# Mutating a nanobody against a Roadblock/LAMTOR2 protein

The target is a Roadblock/LAMTOR2 domain-containing protein from a Candidatus Lokiarchaeota archaeon.

Target sequence: MDSIQIEKLSKELIKLETVLGIIGIVLVNRNGLTITSRVPRTINEKKMGALAATMFEAMETAIEELNEDIINITVEYDEYQLVVMGATNQVILVTLIEYNIDLGITLIEVEETLNIIQDLIRDDKNVD

Starting nanobody, numbered sequentially: EVQLVESGGGLVQAGGSLRLSCVASGILLDDDVLAWYRQPPGNERDWVATIFLTLTFYADSVKGRFTVSRDNAKNTLYLQMNSLEPEDTATYYCWDDDNDIWGQGTLVTVSS

Structure prediction before any mutation:
Amino acid sequence: MDSIQIEKLSKELIKLETVLGIIGIVLVNRNGLTITSRVPRTINEKKMGALAATMFEAMETAIEELNEDIINITVEYDEYQLVVMGATNQVILVTLIEYNIDLGITLIEVEETLNIIQDLIRDDKNVD
Amino acid sequence: EVQLVESGGGLVQAGGSLRLSCVASGILLDDDVLAWYRQPPGNERDWVATIFLTLTFYADSVKGRFTVSRDNAKNTLYLQMNSLEPEDTATYYCWDDDNDIWGQGTLVTVSS
């Protein structure tokens, strides 16, 4: 993934960050390495990304016998909701959301961003 | 002054094993996100494995055969390579993502 692609992805995360209730966003590769992020200074995007990638792989393994695809993984704790979605076979979108926000409306915005990210990454001819 | 130095590469027959080491100096590996990459002759550099704390990630081509680990007391990252195949022939590099530094590489040659 080249620097131009990463900048386009970063701009999409900036747009998503403006949505009410979104605290932070991390785009991470399944290899556990952060691609780009928009998080507050109090959040370690690398730790969040790597943990999310681990959870996603573990859940895929756990449901492998169901022959189903994961739509999202939602984890709720103290003050936050963490939503993890597969963008491509290699890329995961991680969104940190305020506890008291209605996920239904927020997820519409996240899914729109996910679709744009998918299109931006699919322009890479060498991904198979 | 800051550097990563790989060692442990060499010539090995298919089915054999090697253990690569990456010793850091001038920095502490600590909680850093660390990775191994490899560059096969005449090809691009490919990701092999990542370690962050106790979390590990592997390329599909090495899963089950390679194990990444770290020893923070020795400031060292390891790659245990078992059941080696000729396709594993490459120069192996360690990478510290937090500091954006690479080692100089160590050559692994797997013969048929």
């Amino acid at each position: 993934m080249d620097s131009i692609q990463i900048e386009k992805l970063s701009k999409e995360l900036i747009k998503l960050e403006t949505v009410l209730g979104i605290i932070g966003i991390v785009l991470v590769n399944r290899n556990g390495l952060t691609i780009t992020s928009r998080v507050p200074r109090t959040i370690n995007e690398k730790k969040m990304g790597a943990l999310a990638a681990t959870m996603f792989e573990a859940m895929e393994t756990a449901i492998e016998e169901l022959n189903e695809d994961i739509i999202n993984i939602t984890v709720e704790y103290d003050e936050y909701q963490l939503v993890v979605m597969g963008a491509t076979n290699q890329v995961i979108l991680v969104t940190l959301i305020e506890y008291n926000i209605d996920l239904g409306i927020t997820l519409i915005e996240v899914e729109e961003t996910l679709n744009i990210i998918q299109d931006l990454i699919r322009d890479d001819k060498n991904v198979d | 002054e800051v550097q990563l130095v790989e060692s442990g590469g060499g010539l090995v027959q298919a089915g054999g094993s090697l253990r690569l080491s990456c010793v850091a100096s001038g920095i502490l590996l600590d909680d850093d996100v660390l990775a191994w990459y490899r560059q096969p002759p005449g090809n691009e550099r490919d990701w092999v494995a990542t370690i962050f704390l106790t979390l590990t990630f592997y390329a599909d081509s090495v899963k089950g055969r390679f194990t990444v680990s770290r020893d923070n007391a020795k400031n060292t990252l390891y790659l245990q390579m078992n059941s080696l195949e000729p396709e594993d022939t490459a120069t192996y590099y360690c990478w510290d993502d937090d500091n954006d530094i690479w080692g100089q590489g160590t050559l692994v040659t797997v013969s048929s």

Nothing here is measured: every structure and effect on binding is a model's prediction.

## Round 1: F52D

F52D is worth a look because it greatly impairs predicted binding. In CDR2, F52 rests against target helix residues K47 and A50. The variant has no reliable pose, but aspartate probably cannot replace the ring's nonpolar surface, even beside a lysine.

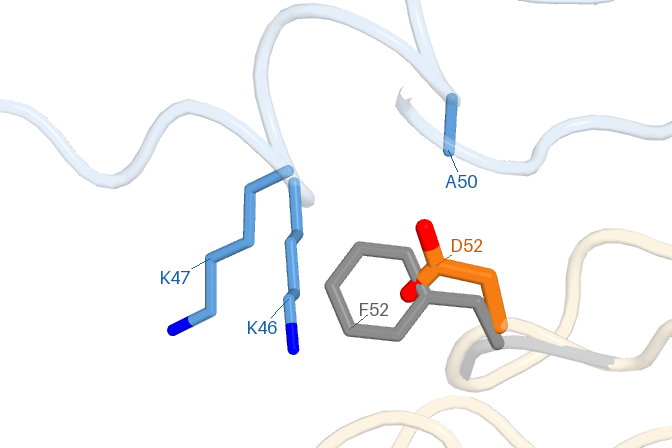
F52D overlaid on the earlier pose, with the old side chain gray, the new one orange, and target K46, K47 and A50 blue. Here and below, any dashes link polar atoms that lie close in one sampled model; only those that persist from model to model count as bonds in the text.

## Round 2: D98S

The predicted consequence of D98S is much weaker binding. D98, in CDR3, only grazes target K46, and the variant cannot be placed confidently. Contacts explain little here, though losing negative charge near a lysine may matter.

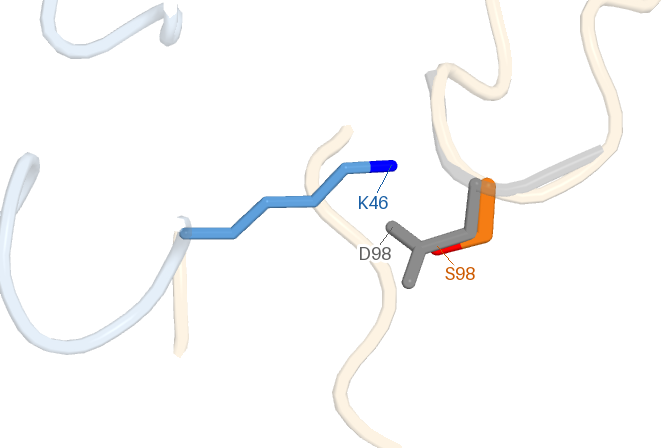
D98S overlaid on the earlier pose, beside target K46.

## Round 3: F52N/F57Y

Predicted affinity for F52N/F57Y goes down, and its pose is uncertain. The original F57, also in CDR2, spans target loop residues N31 and G32 and helix residues A50, A53 and T54. Both mutations add polarity at packed positions, and either could be responsible.

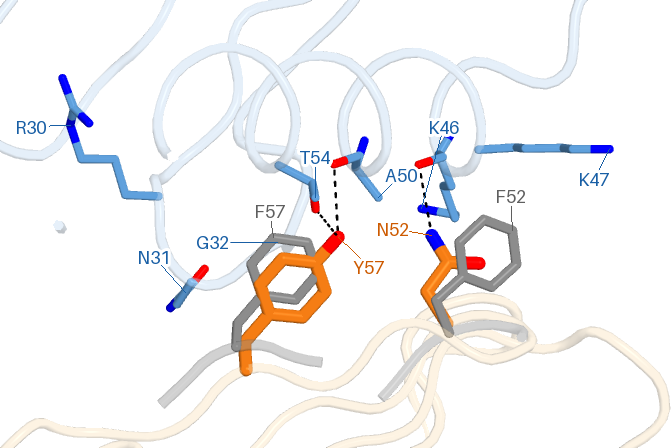
F52N/F57Y near target N31, K47, A50 and T54.

## Round 4: T50S

The modelled interaction with the target suffers under T50S. In CDR2, T50 hydrogen-bonds to the backbone of target N31. Serine keeps the hydroxyl but yields no dependable pose, so threonine's methyl may help orient that bond.

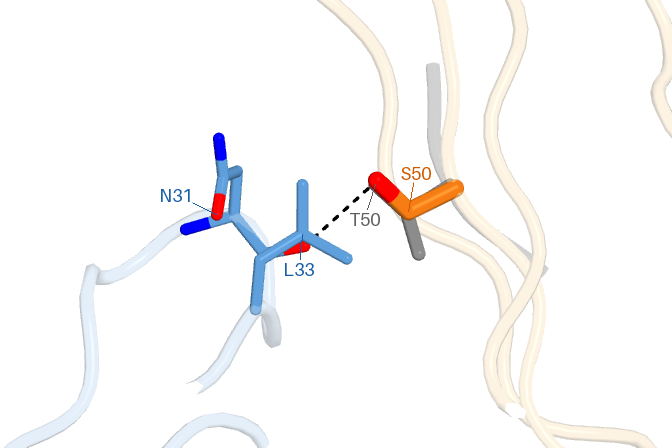
T50S beside target N31 and L33.

## Round 5: F57A

F57A is flagged for a steep drop in predicted affinity, with no settled pose. Alanine is probably too short to bridge the target's N31 loop and T54 helix as the ring does.

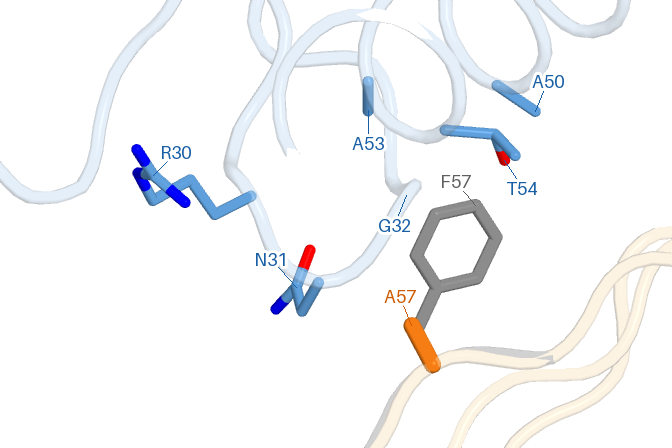
F57A overlaid on the earlier pose, near target N31, A50 and T54.

## Round 6: F52L/L55G

F52L/L55G is expected to be a much worse binder. It shrinks F52 and removes the CDR2 side chain lying against target L51 and T54. Reduced helix coverage is a plausible cause, but the pose is unresolved and the two effects cannot be separated.

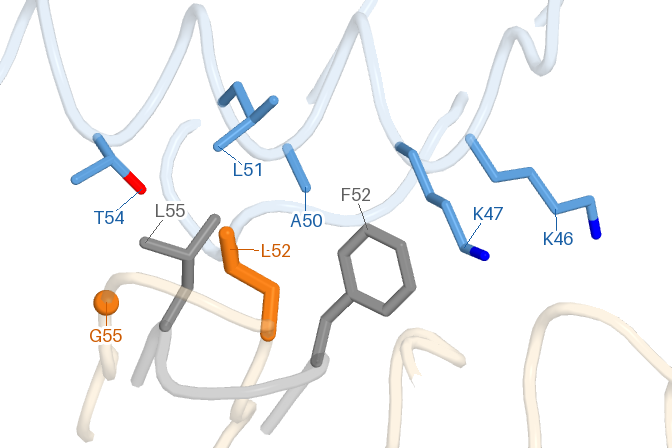
F52L/L55G near target K47, A50, L51 and T54.

## Round 7: D97E

D97E merits a look because it impairs predicted binding. In CDR3, D97 touches target L33 and holds target K46 through a salt bridge and a hydrogen bond from its own backbone. Glutamate keeps the charge but gives no trustworthy pose, suggesting that length matters too.

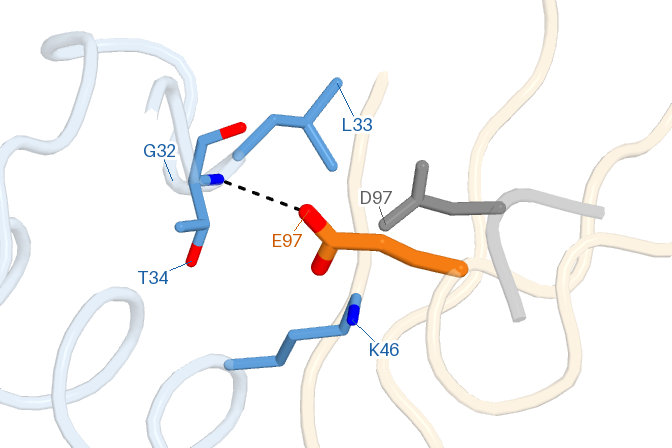
D97E near target L33, T34 and K46.

## Round 8: F57Q

The predicted consequence of F57Q is stronger binding. Glutamine gives up the ring's packing on target G32, A50 and A53, keeps contact with target N31, and hydrogen-bonds to target T54 and the R30 backbone. A long polar side chain seems to suit these partners.

Elsewhere, binder V33 gains contact with target A50, F52 reaches target L51, and D98 forms a salt bridge with target K47. F57Q is carried forward as the best design so far.

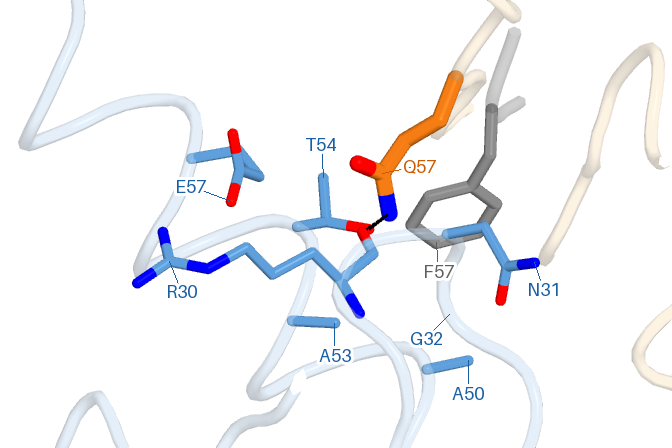
F57Q near target R30, N31 and T54.

## Round 9: V33M/Q57R

Predicted affinity for V33M/Q57R falls sharply, leaving no credible pose. In CDR1, V33 nestles against target K46, K47 and A50, where methionine could be too long. Arginine also replaces the hydrogen-bonding Q57, so this round alone cannot assign blame.

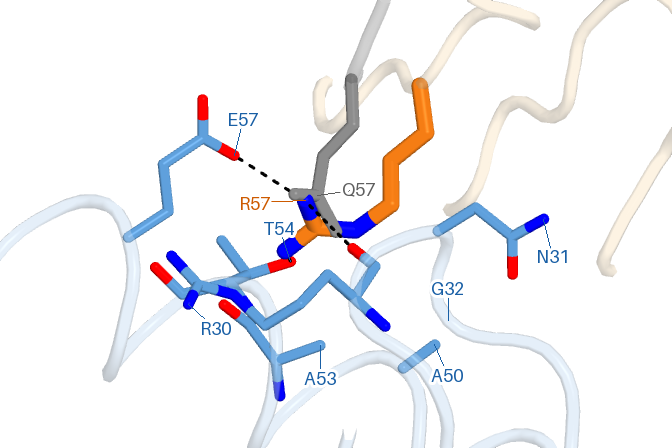
Q57R near target R30, N31, T54 and E57.

## Round 10: D100E

The modelled interaction benefits from D100E. In CDR3, D100 has no lasting target contact, whereas glutamate lies against target K46 and forms a salt bridge with it. The extra methylene probably brings the charge within reach. Binder D97 also gains a hydrogen bond to the backbone of target T34. D100E joins F57Q in the best design so far.

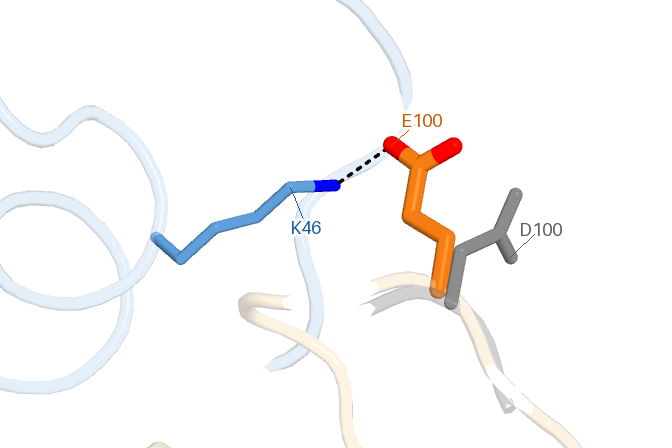
D100E beside target K46.

## Round 11: L29I/D98Q

L29I/D98Q registers about the same predicted affinity. CDR1 position 29 makes no persistent contact with either side chain. Q98 keeps the hydrogen bond to target N44 and the packing on target K46 that D98 now makes, but loses the salt bridge to target K47. Binder D32 and V33 also lose contact with that lysine.

Charge at position 98 thus appears dispensable in this design, perhaps because the other contacts remain. Neither mutation is kept.

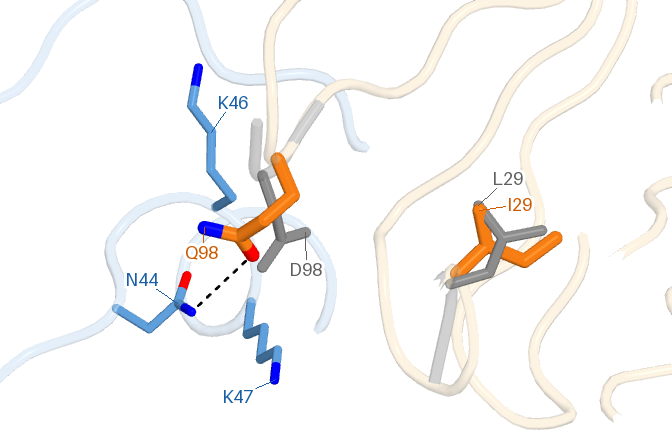
L29I/D98Q, with target N44, K46 and K47.

## Round 12: Q57D

Q57D is expected to bind far worse than the best design so far. Glutamine hydrogen-bonds to the backbone of target R30 and packs against target N31, while aspartate merely brushes both. It is probably too short, and target E57 may repel its charge.

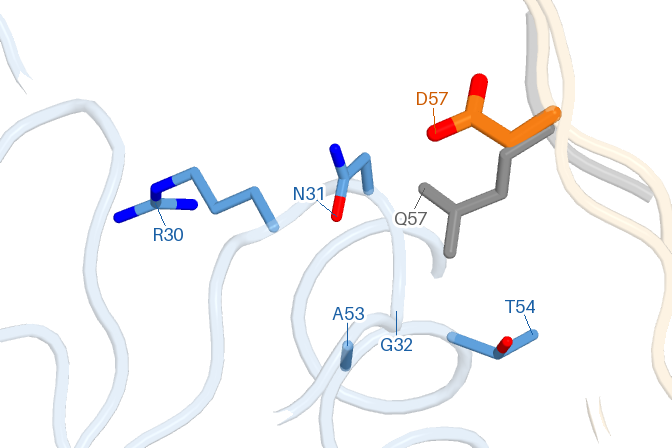
Q57D near target R30, N31 and T54.

## Round 13: L55F/Q57R

L55F/Q57R deserves a look because it improves predicted binding. F55 rests on target T54, as leucine does. R57 keeps glutamine's contacts with target R30 and N31. It also packs on target A53 and T54, hydrogen-bonds to the A53 backbone and T54, and forms a salt bridge with target E57.

Arginine's reach and charge plausibly help, although neither mutation is tested alone. Its presence here also points suspicion at V33M in round 9. Both mutations are carried forward alongside D100E.

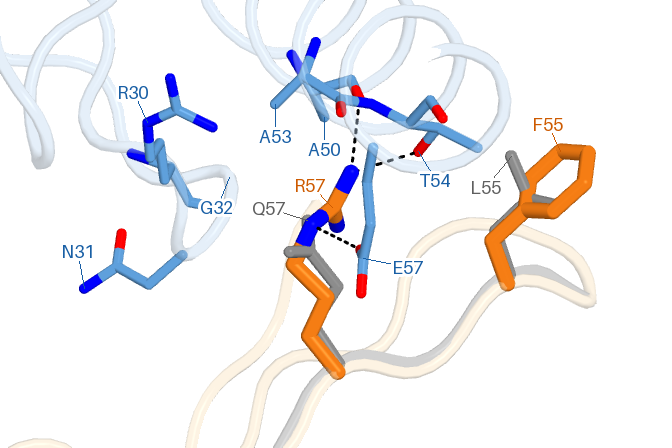
L55F/Q57R near target R30, A53, T54 and E57.

## Round 14: D97Y

The predicted consequence of D97Y is greatly weakened binding, with no clear pose. D97 fits among target L33, T34 and K46. Tyrosine cannot supply its salt bridge and probably crowds the site.

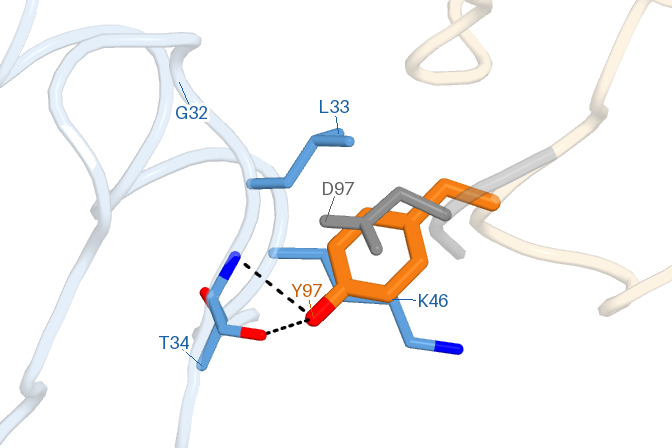
D97Y near target L33, T34 and K46.

## Round 15: D31A/D97S

Predicted affinity for D31A/D97S drops steeply, and the binder's placement is uncertain. The mutations remove the charges that pair CDR1's D31 with target K47 and D97 with target K46. Both losses could contribute.

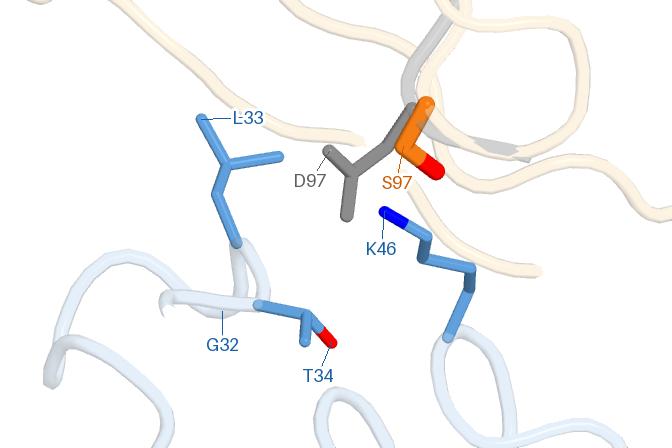
D97S overlaid on the earlier pose, near target L33, T34 and K46.

## Round 16: D32W/T50I

The modelled interaction suffers badly under D32W/T50I. In CDR1, W32 loses aspartate's salt bridge to target K47 and finds no stable replacement. I50 trades the hydrogen bond to the target N31 backbone for packing on target N31, G32 and L33.

Binder R57 gains packing on target E57, but binder D31, V33 and R57 lose packing on target K47, A50 and A53, respectively. The added nonpolar contact apparently cannot offset these losses, though neither mutation is isolated.

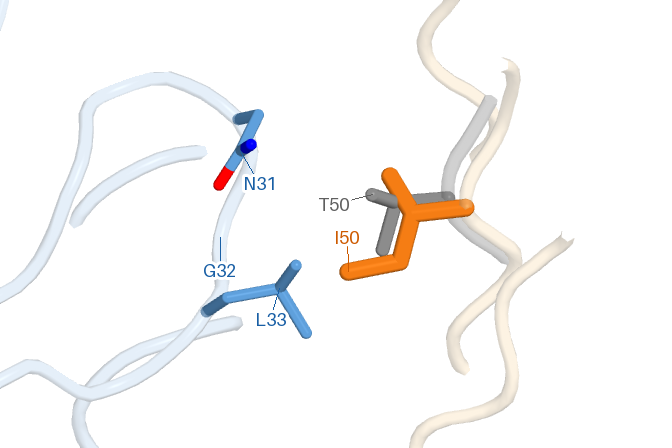
T50I near target N31, G32 and L33.

## The final design

The best design overall comes from round 13 and carries L55F/F57R/D100E relative to the start. Its predicted binding is far better, and its interface is modelled with confidence.

Final sequence: EVQLVESGGGLVQAGGSLRLSCVASGILLDDDVLAWYRQPPGNERDWVATIFLTFTRYADSVKGRFTVSRDNAKNTLYLQMNSLEPEDTATYYCWDDDNEIWGQGTLVTVSS

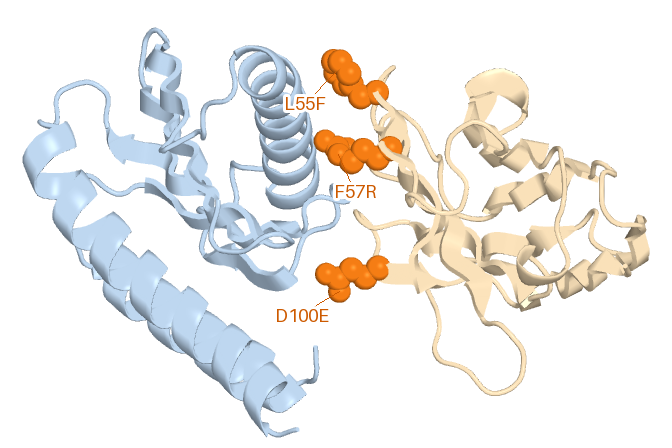
The final complex, with the target pale blue, the binder pale orange and the mutated side chains as orange spheres.

## What this target wants

The predictions favor acidic side chains around the target's lysines: binder D97 and E100 for K46, and D31, D32 and D98 for K47. Length matters, with aspartate preferred at 97 and glutamate at 100. Position 98 appears to tolerate glutamine, while serine fares poorly in the starting design.

Along the target helix, the models favor nonpolar packing from binder V33, F52 and leucine or phenylalanine at 55. At the target loop, binder T50 bonds to the N31 backbone and W47 rests on that residue, while the unmutated A35, Y37 and W95 contact target L33. Binder position 57 does best with a long hydrogen-bond donor: glutamine or, alongside F55, arginine, which reaches target E57.

The predictions argue against alanine or aspartate at binder position 57, aspartate at 52, and any tested replacement of T50 or D97. Methionine at 33 and tryptophan at 32 are also suspect, though each appears only with a second mutation.